# An antibody Fv against holo-[acyl-carrier-protein] synthase

A single tryptophan, the only one in the target sequence, sits in this site on holo-[acyl-carrier-protein] synthase from Clostridia. Elsewhere the site offers arginines and lysines, a helical patch of isoleucine and phenylalanine, and a glycine-rich loop. All structures and binding outcomes here are computed, and none is measured.

Target: MRILNGIDIIRISRIKNIIEKFGDKFINRVFLPNEIKYCESRGNKAIHYAVRIAAKEAVAKALGTGISKDISWKDIEVVNNDTGKPEVILHNEAKNVLKRMGGYDVSLSLSHEGNNAVAQVIILIKS

Starting Fv: VH: QVQLQESGPGLVAPSQSLSITCTVSGFSLTNYRVNWVRQPPGKGLEWLGMIWTGGSPDYNSALKSRLSISKDNSKSQVFLKMNSLHTDDTARYYCARRETFSTDYWGQGTTLTVSS VL: DIVLTQSPASLSASVGETVTITCRASGNIDFELAWYQQKQGKSPQLLVYYAAVLADGVPSRFSGSGSGTQYSLKINSLQPEDFGSYYCQHYVLESSTFGGGTKLEIK

The predicted pose of the binder on its target:
């Protein structure tokens, strides 16, 4: 039984600036429809988009060690369960990488403070 | 203020190994990724690799077999090692802070000459 | 791997002119491109990220544009301090590559 992790921290203002310049072109390129629906329902949407970018980067980093395949932004989806807790759904190559490494559980935690958005992911690997 | 400073041997013989240390200040290595980039004399920039906030590296695929990147967060230092040096590895070596979609702060670089 | 081709390789212009430097990618990079300025003997400095967003402190005479595989950096009304080399960079989550550079010289 092995544990892999990823952590990433990004600046919310960088994401806000990109959204201000590109709007839907950026949003539709990086996020899936359910992510967009959630973020657009929030009062400060830049924070919610930023933590999801940090989550996607943290997951990609955790999966990328020892692999050679590119992972797309949309291959990593952050969803909220019935209690509002964030969870990860992997698609396409990200899902295949997780399966090949023996991963069976992915746990996500998101937070923000000031101009920083942070995501931590833990992946359980079955030997 | 954000600063990065590279420190290396200057002159190394072919077939030997390079070790360069990047010392950072004004930010934490737990919050930012760091790139390594080199520039041969009179030529362009070549990305060598980077180290993630959690300590995992990624490398330029053409150089991967010769490169090792690591860090010590408590010392605010990032390390580049390169084995089996050639004269073509003569270049100025930079460390640079990576942010989402950019490389926003660069060290001054340190020159490596590989010569017999 | 994505290859970036910058053009022109060098360019001469006078103060006050407007110039455009291009960066073409071997495959679709969808705005994941940055531009850097490097003055002779100095380290690179970030000008533009995500194809078109100006970095803090960069004058508004600089602008980035493009989509897909074709990107440009435009410098309106050149100033003496704008002469130097310019590089584009494509980045993905775990890797990066640079264009070959464009040297901008005073005429």
């Amino acid at each position: 039984m092995r544990i892999l992790n990823g952590i990433d921290i990004i600046r919310i203002s960088r994401i806000k600036n990109i959204i201000e310049k590109f709007g839907d072109k950026f949003i539709n390129r990086v996020f899936l429809p359910n992510e967009i629906k959630y973020c657009e329902s929030r009062g400060n949407k830049a924070i919610h988009y930023a933590v999801r970018i940090a989550a996607k980067e943290a997951v990609a980093k955790a999966l990328g060690t020892g692999i050679s395949k590119d992972i797309s932004w949309k291959d990593i989806e952050v969803v909220n369960n019935d209690t509002g807790k964030p969870e990860v759904i992997l698609h396409n190559e990200a899902k295949n990488v997780l399966k090949r490494m023996g991963g069976y559980d992915v746990s996500l935690s998101l937070s923000h403070e000031g101009n920083n958005a942070v995501a931590q992911v833990i992946i359980l690997i079955k030997s | 203020q954000v600063q990065l400073q590279e420190s290396g041997p200057g002159l190394v013989a072919p077939s030997q190994s390079l070790s360069i240390t990047c010392t950072v200040s004004g930010f934490s290595l737990t919050n930012y990724r760091v790139n390594w980039v080199r520039q041969p004399p009179g030529k362009g920039l070549e990305w060598l690799g980077m180290i993630w906030t959690g300590g995992s590296p990624d490398y330029n695929s053409a150089l991967k077999s010769r490169l090792s990147i690591s860090k010590d967060n408590s010392k605010s230092q990032v390390f580049l090692k390169m084995n089996s040096l050639h004269t073509d590895d003569t270049a100025r070596y930079y460390c640079a802070r990576r942010e989402t979609f950019s490389t926003d702060y660069w060290g001054q670089g340190t020159t490596l000459t590989v010569s017999s | 791997d994505i290859v970036l081709t910058q053009s022109p390789a060098s360019l001469s212009a006078s103060v006050g002119e407007t110039v455009t430097i291009t960066c073409r990618a071997s495959g679709n990079i969808d705005f994941e491109l940055a531009w850097y300025q490097q003055k002779q003997g100095k380290s690179p400095q970030l000008l533009v990220y995500y194809a078109a967003v100006l970095a803090d402190g960069v004058p508004s005479r600089f602008s980035g544009s493009g989509s897909g595989t074709q990107y440009s950096l435009k410098i309106n009304s050149l100033q003496p301090e704008d002469f130097g080399s310019y590089y584009c960079q494509h980045y993905v989550l775990e890797s990066s590559t640079f264009g070959g550079g464009t040297k901008l010289e005073i005429k």

Numbering is sequential along each chain and follows no antibody scheme. Binder residues carry VH or VL, and residues without a prefix belong to the target. Each mutant is made from the running best, initially the starting Fv, and compared with it.

## The arginines R29 and R14

VL D30, in CDR-L1, packs against R29 and holds it with a salt bridge and a backbone hydrogen bond. How does VL D30L affect binding? Predicted binding suffers. Leucine still rests on R29, but both polar links are gone, as is the hydrogen bond from VL E32 to W73. An acid probably makes a better neighbour for this arginine.

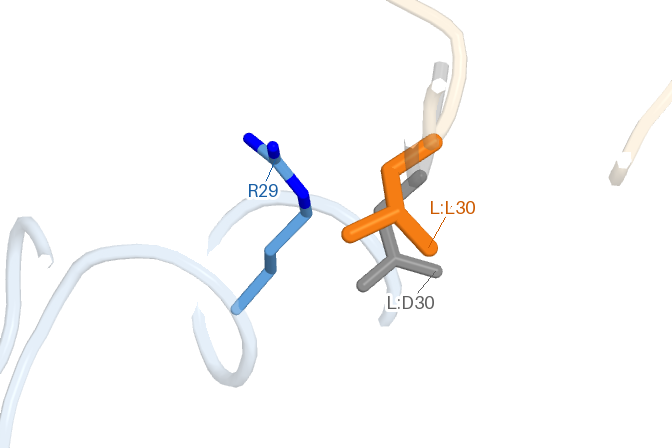
VL D30L beside R29, with the old side chain gray, the new one orange and target residues blue. These views use one predicted model apiece and draw its polar contacts as dashes; only those that persist from model to model count as bonds in the text.

VH S102, in CDR-H3, hydrogen-bonds to R14. True or false: VH S102F changes binding very little? False; predicted binding deteriorates sharply. The mutant has no reliable pose, so its contacts cannot be read. Phenylalanine lacks the hydroxyl and may be too large for the space.

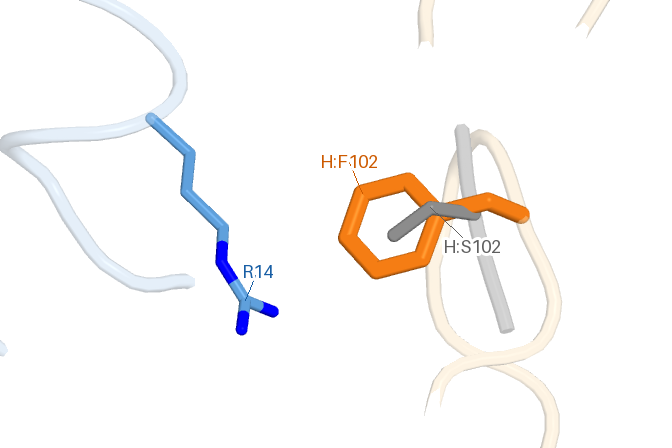
VH S102F near R14.

VL D30 still pairs with R29, while VL E94, in CDR-L3, only grazes K69. Does VL D30E + E94I outperform the running best? Yes, it is predicted to bind better, and it becomes the running best. VL E30 keeps the packing and backbone hydrogen bond with R29, though not the salt bridge, and VL I94 settles against T65 and G66. Covering that loop may help, but neither substitution is tested alone.

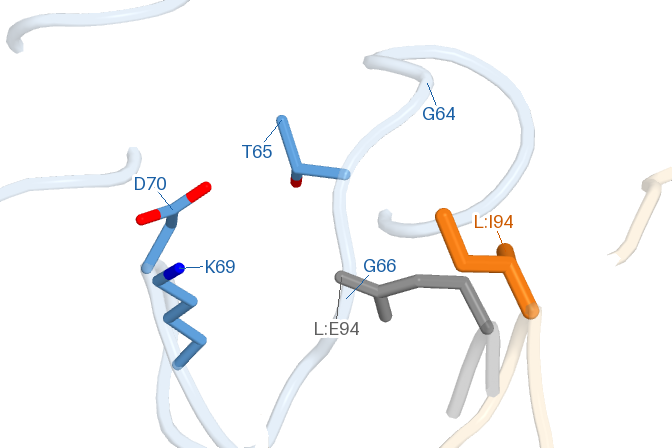
VL E94I with G64, T65, G66, K69 and D70.

## The hydrophobic helix face

VL F31 leans on F22, and VL V53, in CDR-L2, on I18 and K21. Is there any binding penalty from VL F31S + V53P? Yes, a large one is predicted. The serine still reaches F22, and the proline meets N17 and I18 but not K21. Some VH contacts with R11 and K61 also disappear. Thinner hydrophobic cover or a constrained backbone could be responsible; the pair cannot be separated.

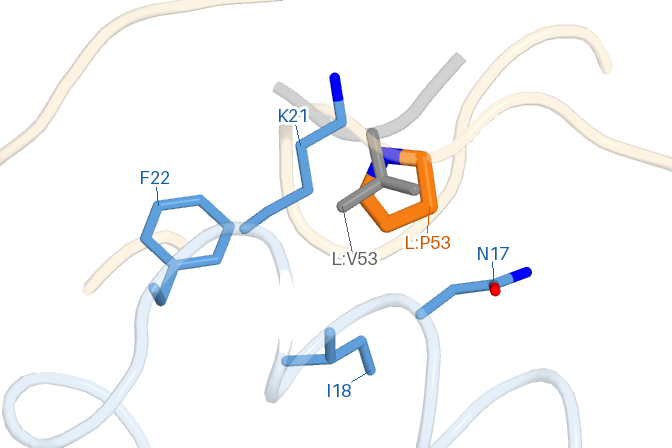
VL V53P with N17, I18, K21 and F22.

VL Y50 lies against I18, F22 and F26. Is VL Y50Q a tighter or a looser binder than the running best? Much looser, the prediction says. Glutamine retains I18 and F26 but loses F22. A flexible, polar side chain is probably a poor replacement for a broad ring on this nonpolar surface.

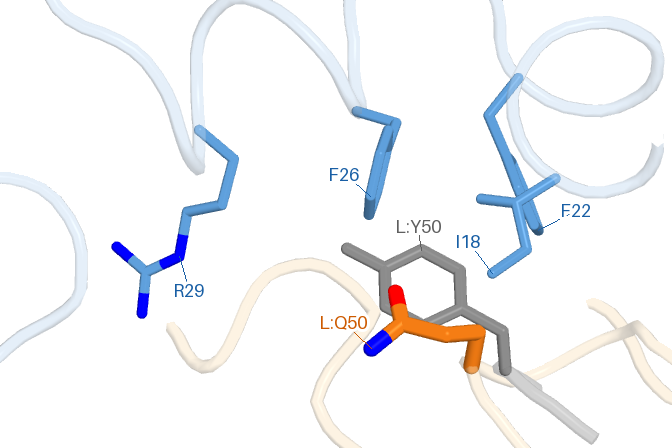
VL Y50Q with I18, F22, F26 and R29.

## CDR-H1 and CDR-H2

VH R33 forms salt bridges with D8 and E57. Is VH R33Y expected to increase affinity? No; a large decrease is expected. Tyrosine hydrogen-bonds to E57 and packs on K61 and G66, but both salt bridges vanish and the pose shifts. The two acids seem to need a positive partner.

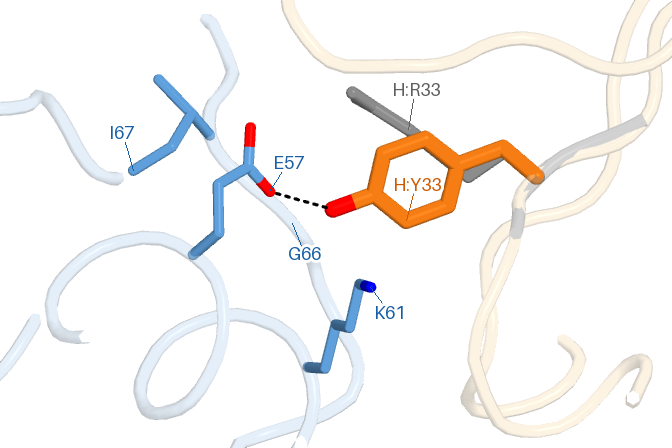
VH R33Y with E57, K61, G66 and I67, the old binder laid onto the new pose.

VH T30 makes only glancing contact with I9. What does VH T30S do to binding? Predicted binding is essentially unaltered, and the running best stays. Serine is just as peripheral, so the missing methyl group presumably had little to do.

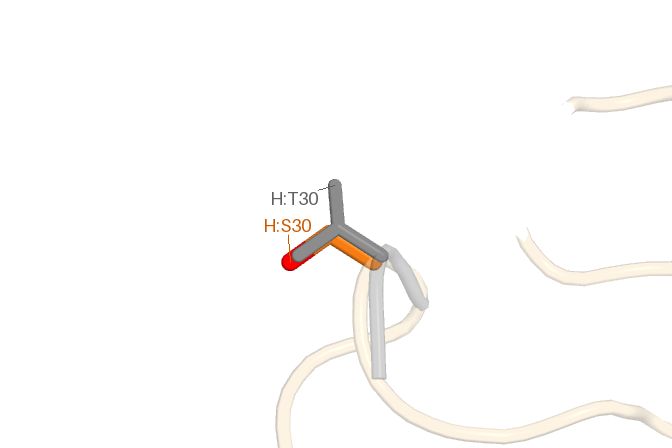
VH T30S, with no target residue close enough to draw.

VH D58 makes a salt bridge with K61. True or false: VH D58H changes binding very little? True, as modelled, and the substitution is not kept. Histidine merely brushes I67, and the pose shifts. The K61 bridge and the link from VH R33 to D8 are lost, while VH N31 gains a backbone hydrogen bond to K61 and VH E99 a salt bridge to R14. These exchanges may roughly cancel.

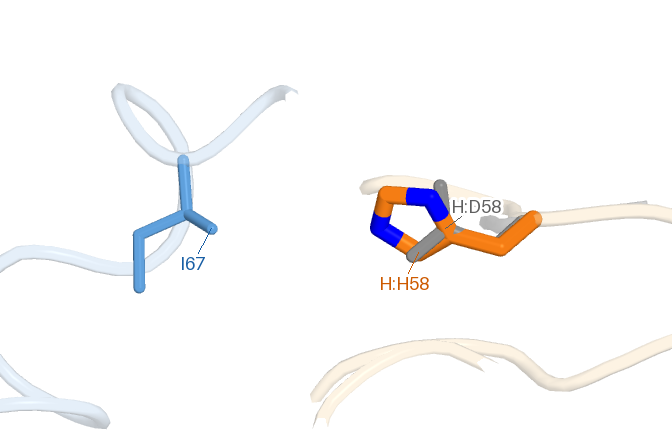
VH D58H near I67, the old binder laid onto the new pose.

## Around R11 and R14

VL Y49, a framework residue, packs on R14 and I18 and hydrogen-bonds to N17. Does VL Y49T outperform the running best? No, it is predicted to underperform by a wide margin. Threonine scarcely reaches R14, and VH E99 and VH T100 also lose contacts with that arginine. The long aromatic side chain probably both spans the gap and helps hold R14 against CDR-H3.

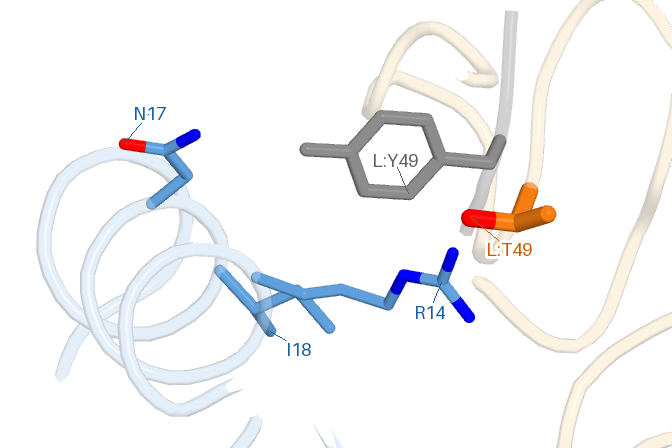
VL Y49T with R14, N17 and I18.

VH E99 packs along R11 and R14 and forms a salt bridge with R11. Does VH E99L carry a binding penalty? It does in the prediction. Leucine hardly meets either arginine, and the salt bridge is gone. A negative charge likely suits a position flanked by two positive ones.

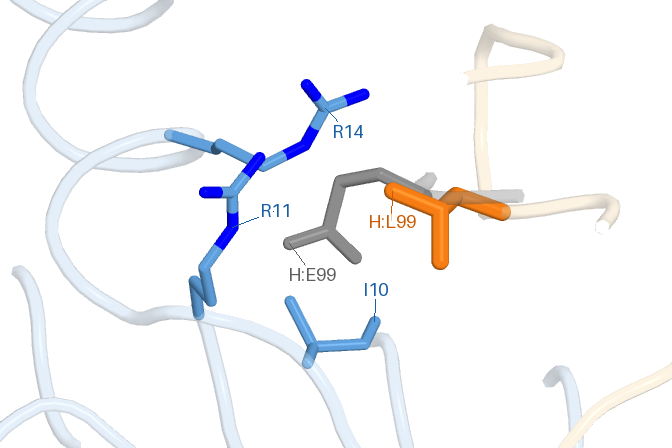
VH E99L with I10, R11 and R14.

VH T100 makes a backbone hydrogen bond to R14. Does VH T100I bind more tightly or more loosely? More tightly, by prediction, and it becomes the running best. Isoleucine packs against I10, R14, I15, I53 and E57. It appears to fill a largely hydrophobic pocket that threonine leaves open, outweighing two lost polar links from VL E30 and VL E32 to R29.

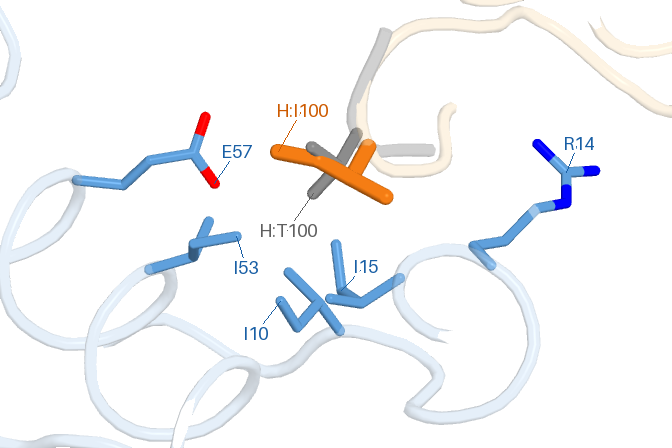
VH T100I with I10, R14, I15, I53 and E57.

## W73, I18 and the glycine-rich loop

VL L93, in CDR-L3, rests on W73. Is VL L93A expected to raise affinity? Yes, an increase is expected, and this mutant is now the running best. Alanine gives up W73, but its backbone hydrogen-bonds to the backbone of I67, and VL F31 gains packing on K25. Removing the bulky hydrophobic side chain may let the two loops draw together.

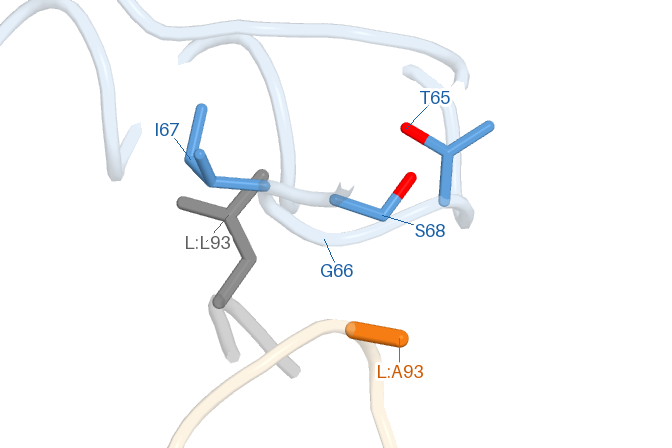
VL L93A with T65, G66, I67 and S68, the old binder laid onto the new pose.

VL A93 meets I67 backbone to backbone. What is the effect of VL A93D? Modelled binding is about the same, so alanine stays. Aspartate preserves the hydrogen bond and adds packing on S68. This suggests that the main chain does the work here, with either short side chain tolerated.

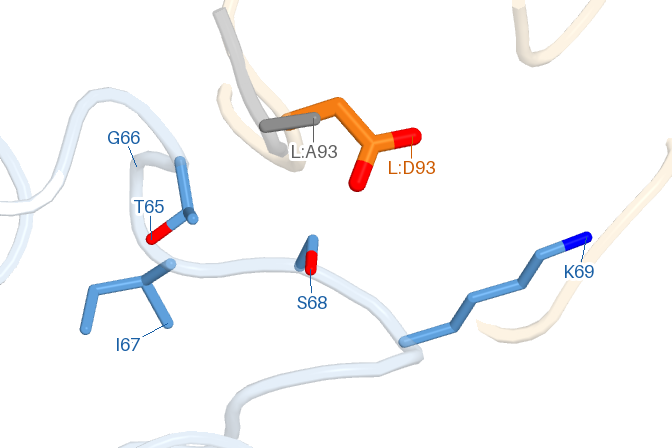
VL A93D with T65, G66, I67, S68 and K69.

VH F101 packs against I18 and W73, and VL V53 against I18 and K21. True or false: VH F101V + VL V53E changes binding very little? False; predicted binding is far worse, and no dependable pose emerges. Shrinking one neighbour of I18 and charging another could disrupt the hydrophobic patch, but the share of each substitution is unknown.

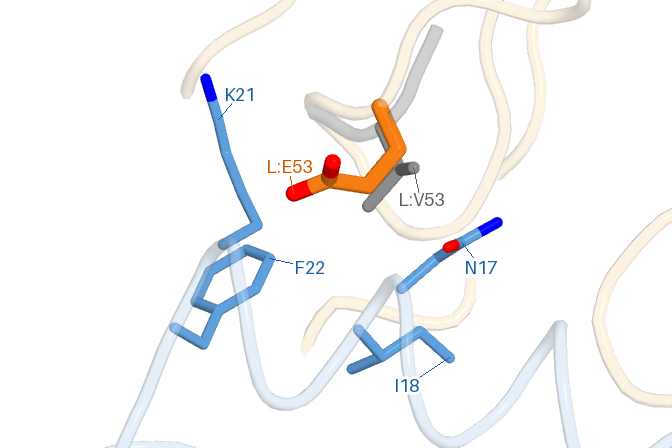
VL V53E with N17, I18, K21 and F22, the mutant laid onto the earlier design's pose.

## What the target wants

The overall best carries VH T100I and VL D30E + L93A + E94I. It is predicted to bind far better than the starting Fv, with a confidently modelled interface in which VL E30 forms a salt bridge with R29.

Final Fv: VH: QVQLQESGPGLVAPSQSLSITCTVSGFSLTNYRVNWVRQPPGKGLEWLGMIWTGGSPDYNSALKSRLSISKDNSKSQVFLKMNSLHTDDTARYYCARREIFSTDYWGQGTTLTVSS VL: DIVLTQSPASLSASVGETVTITCRASGNIEFELAWYQQKQGKSPQLLVYYAAVLADGVPSRFSGSGSGTQYSLKINSLQPEDFGSYYCQHYVAISSTFGGGTKLEIK

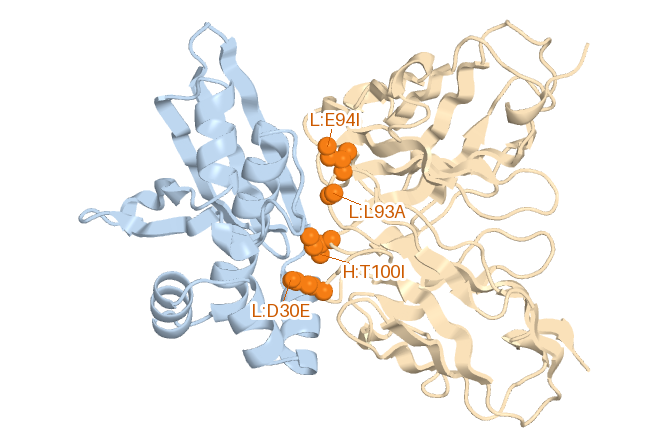
The final complex, target pale blue and binder pale orange, with side chains that differ from the start as orange spheres.

The predictions favor hydrophobic cover on the helix face: isoleucine at VH 100 beside I10 and I15, and tyrosines at VL 49 and VL 50 over I18 and its neighbours. VH F101, VL F31 and VL V53 also pack there, though each is tested only within a pair.

They also favor complementary polar partners: arginine at VH 33 for D8 and E57, glutamate at VH 99 for R11, serine at VH 102 for R14, and an acid at VL 30 for R29. At the glycine-rich loop, a short side chain at VL 93 accompanies backbone pairing with I67, and isoleucine at VL 94 may help. VH 30 and VH 58 tolerate the substitutions tried.

The changes to avoid, by these predictions, are replacing the aromatics with smaller side chains, removing the charge at VH 33, VH 99 or VL 30, and adding bulk at VH 102.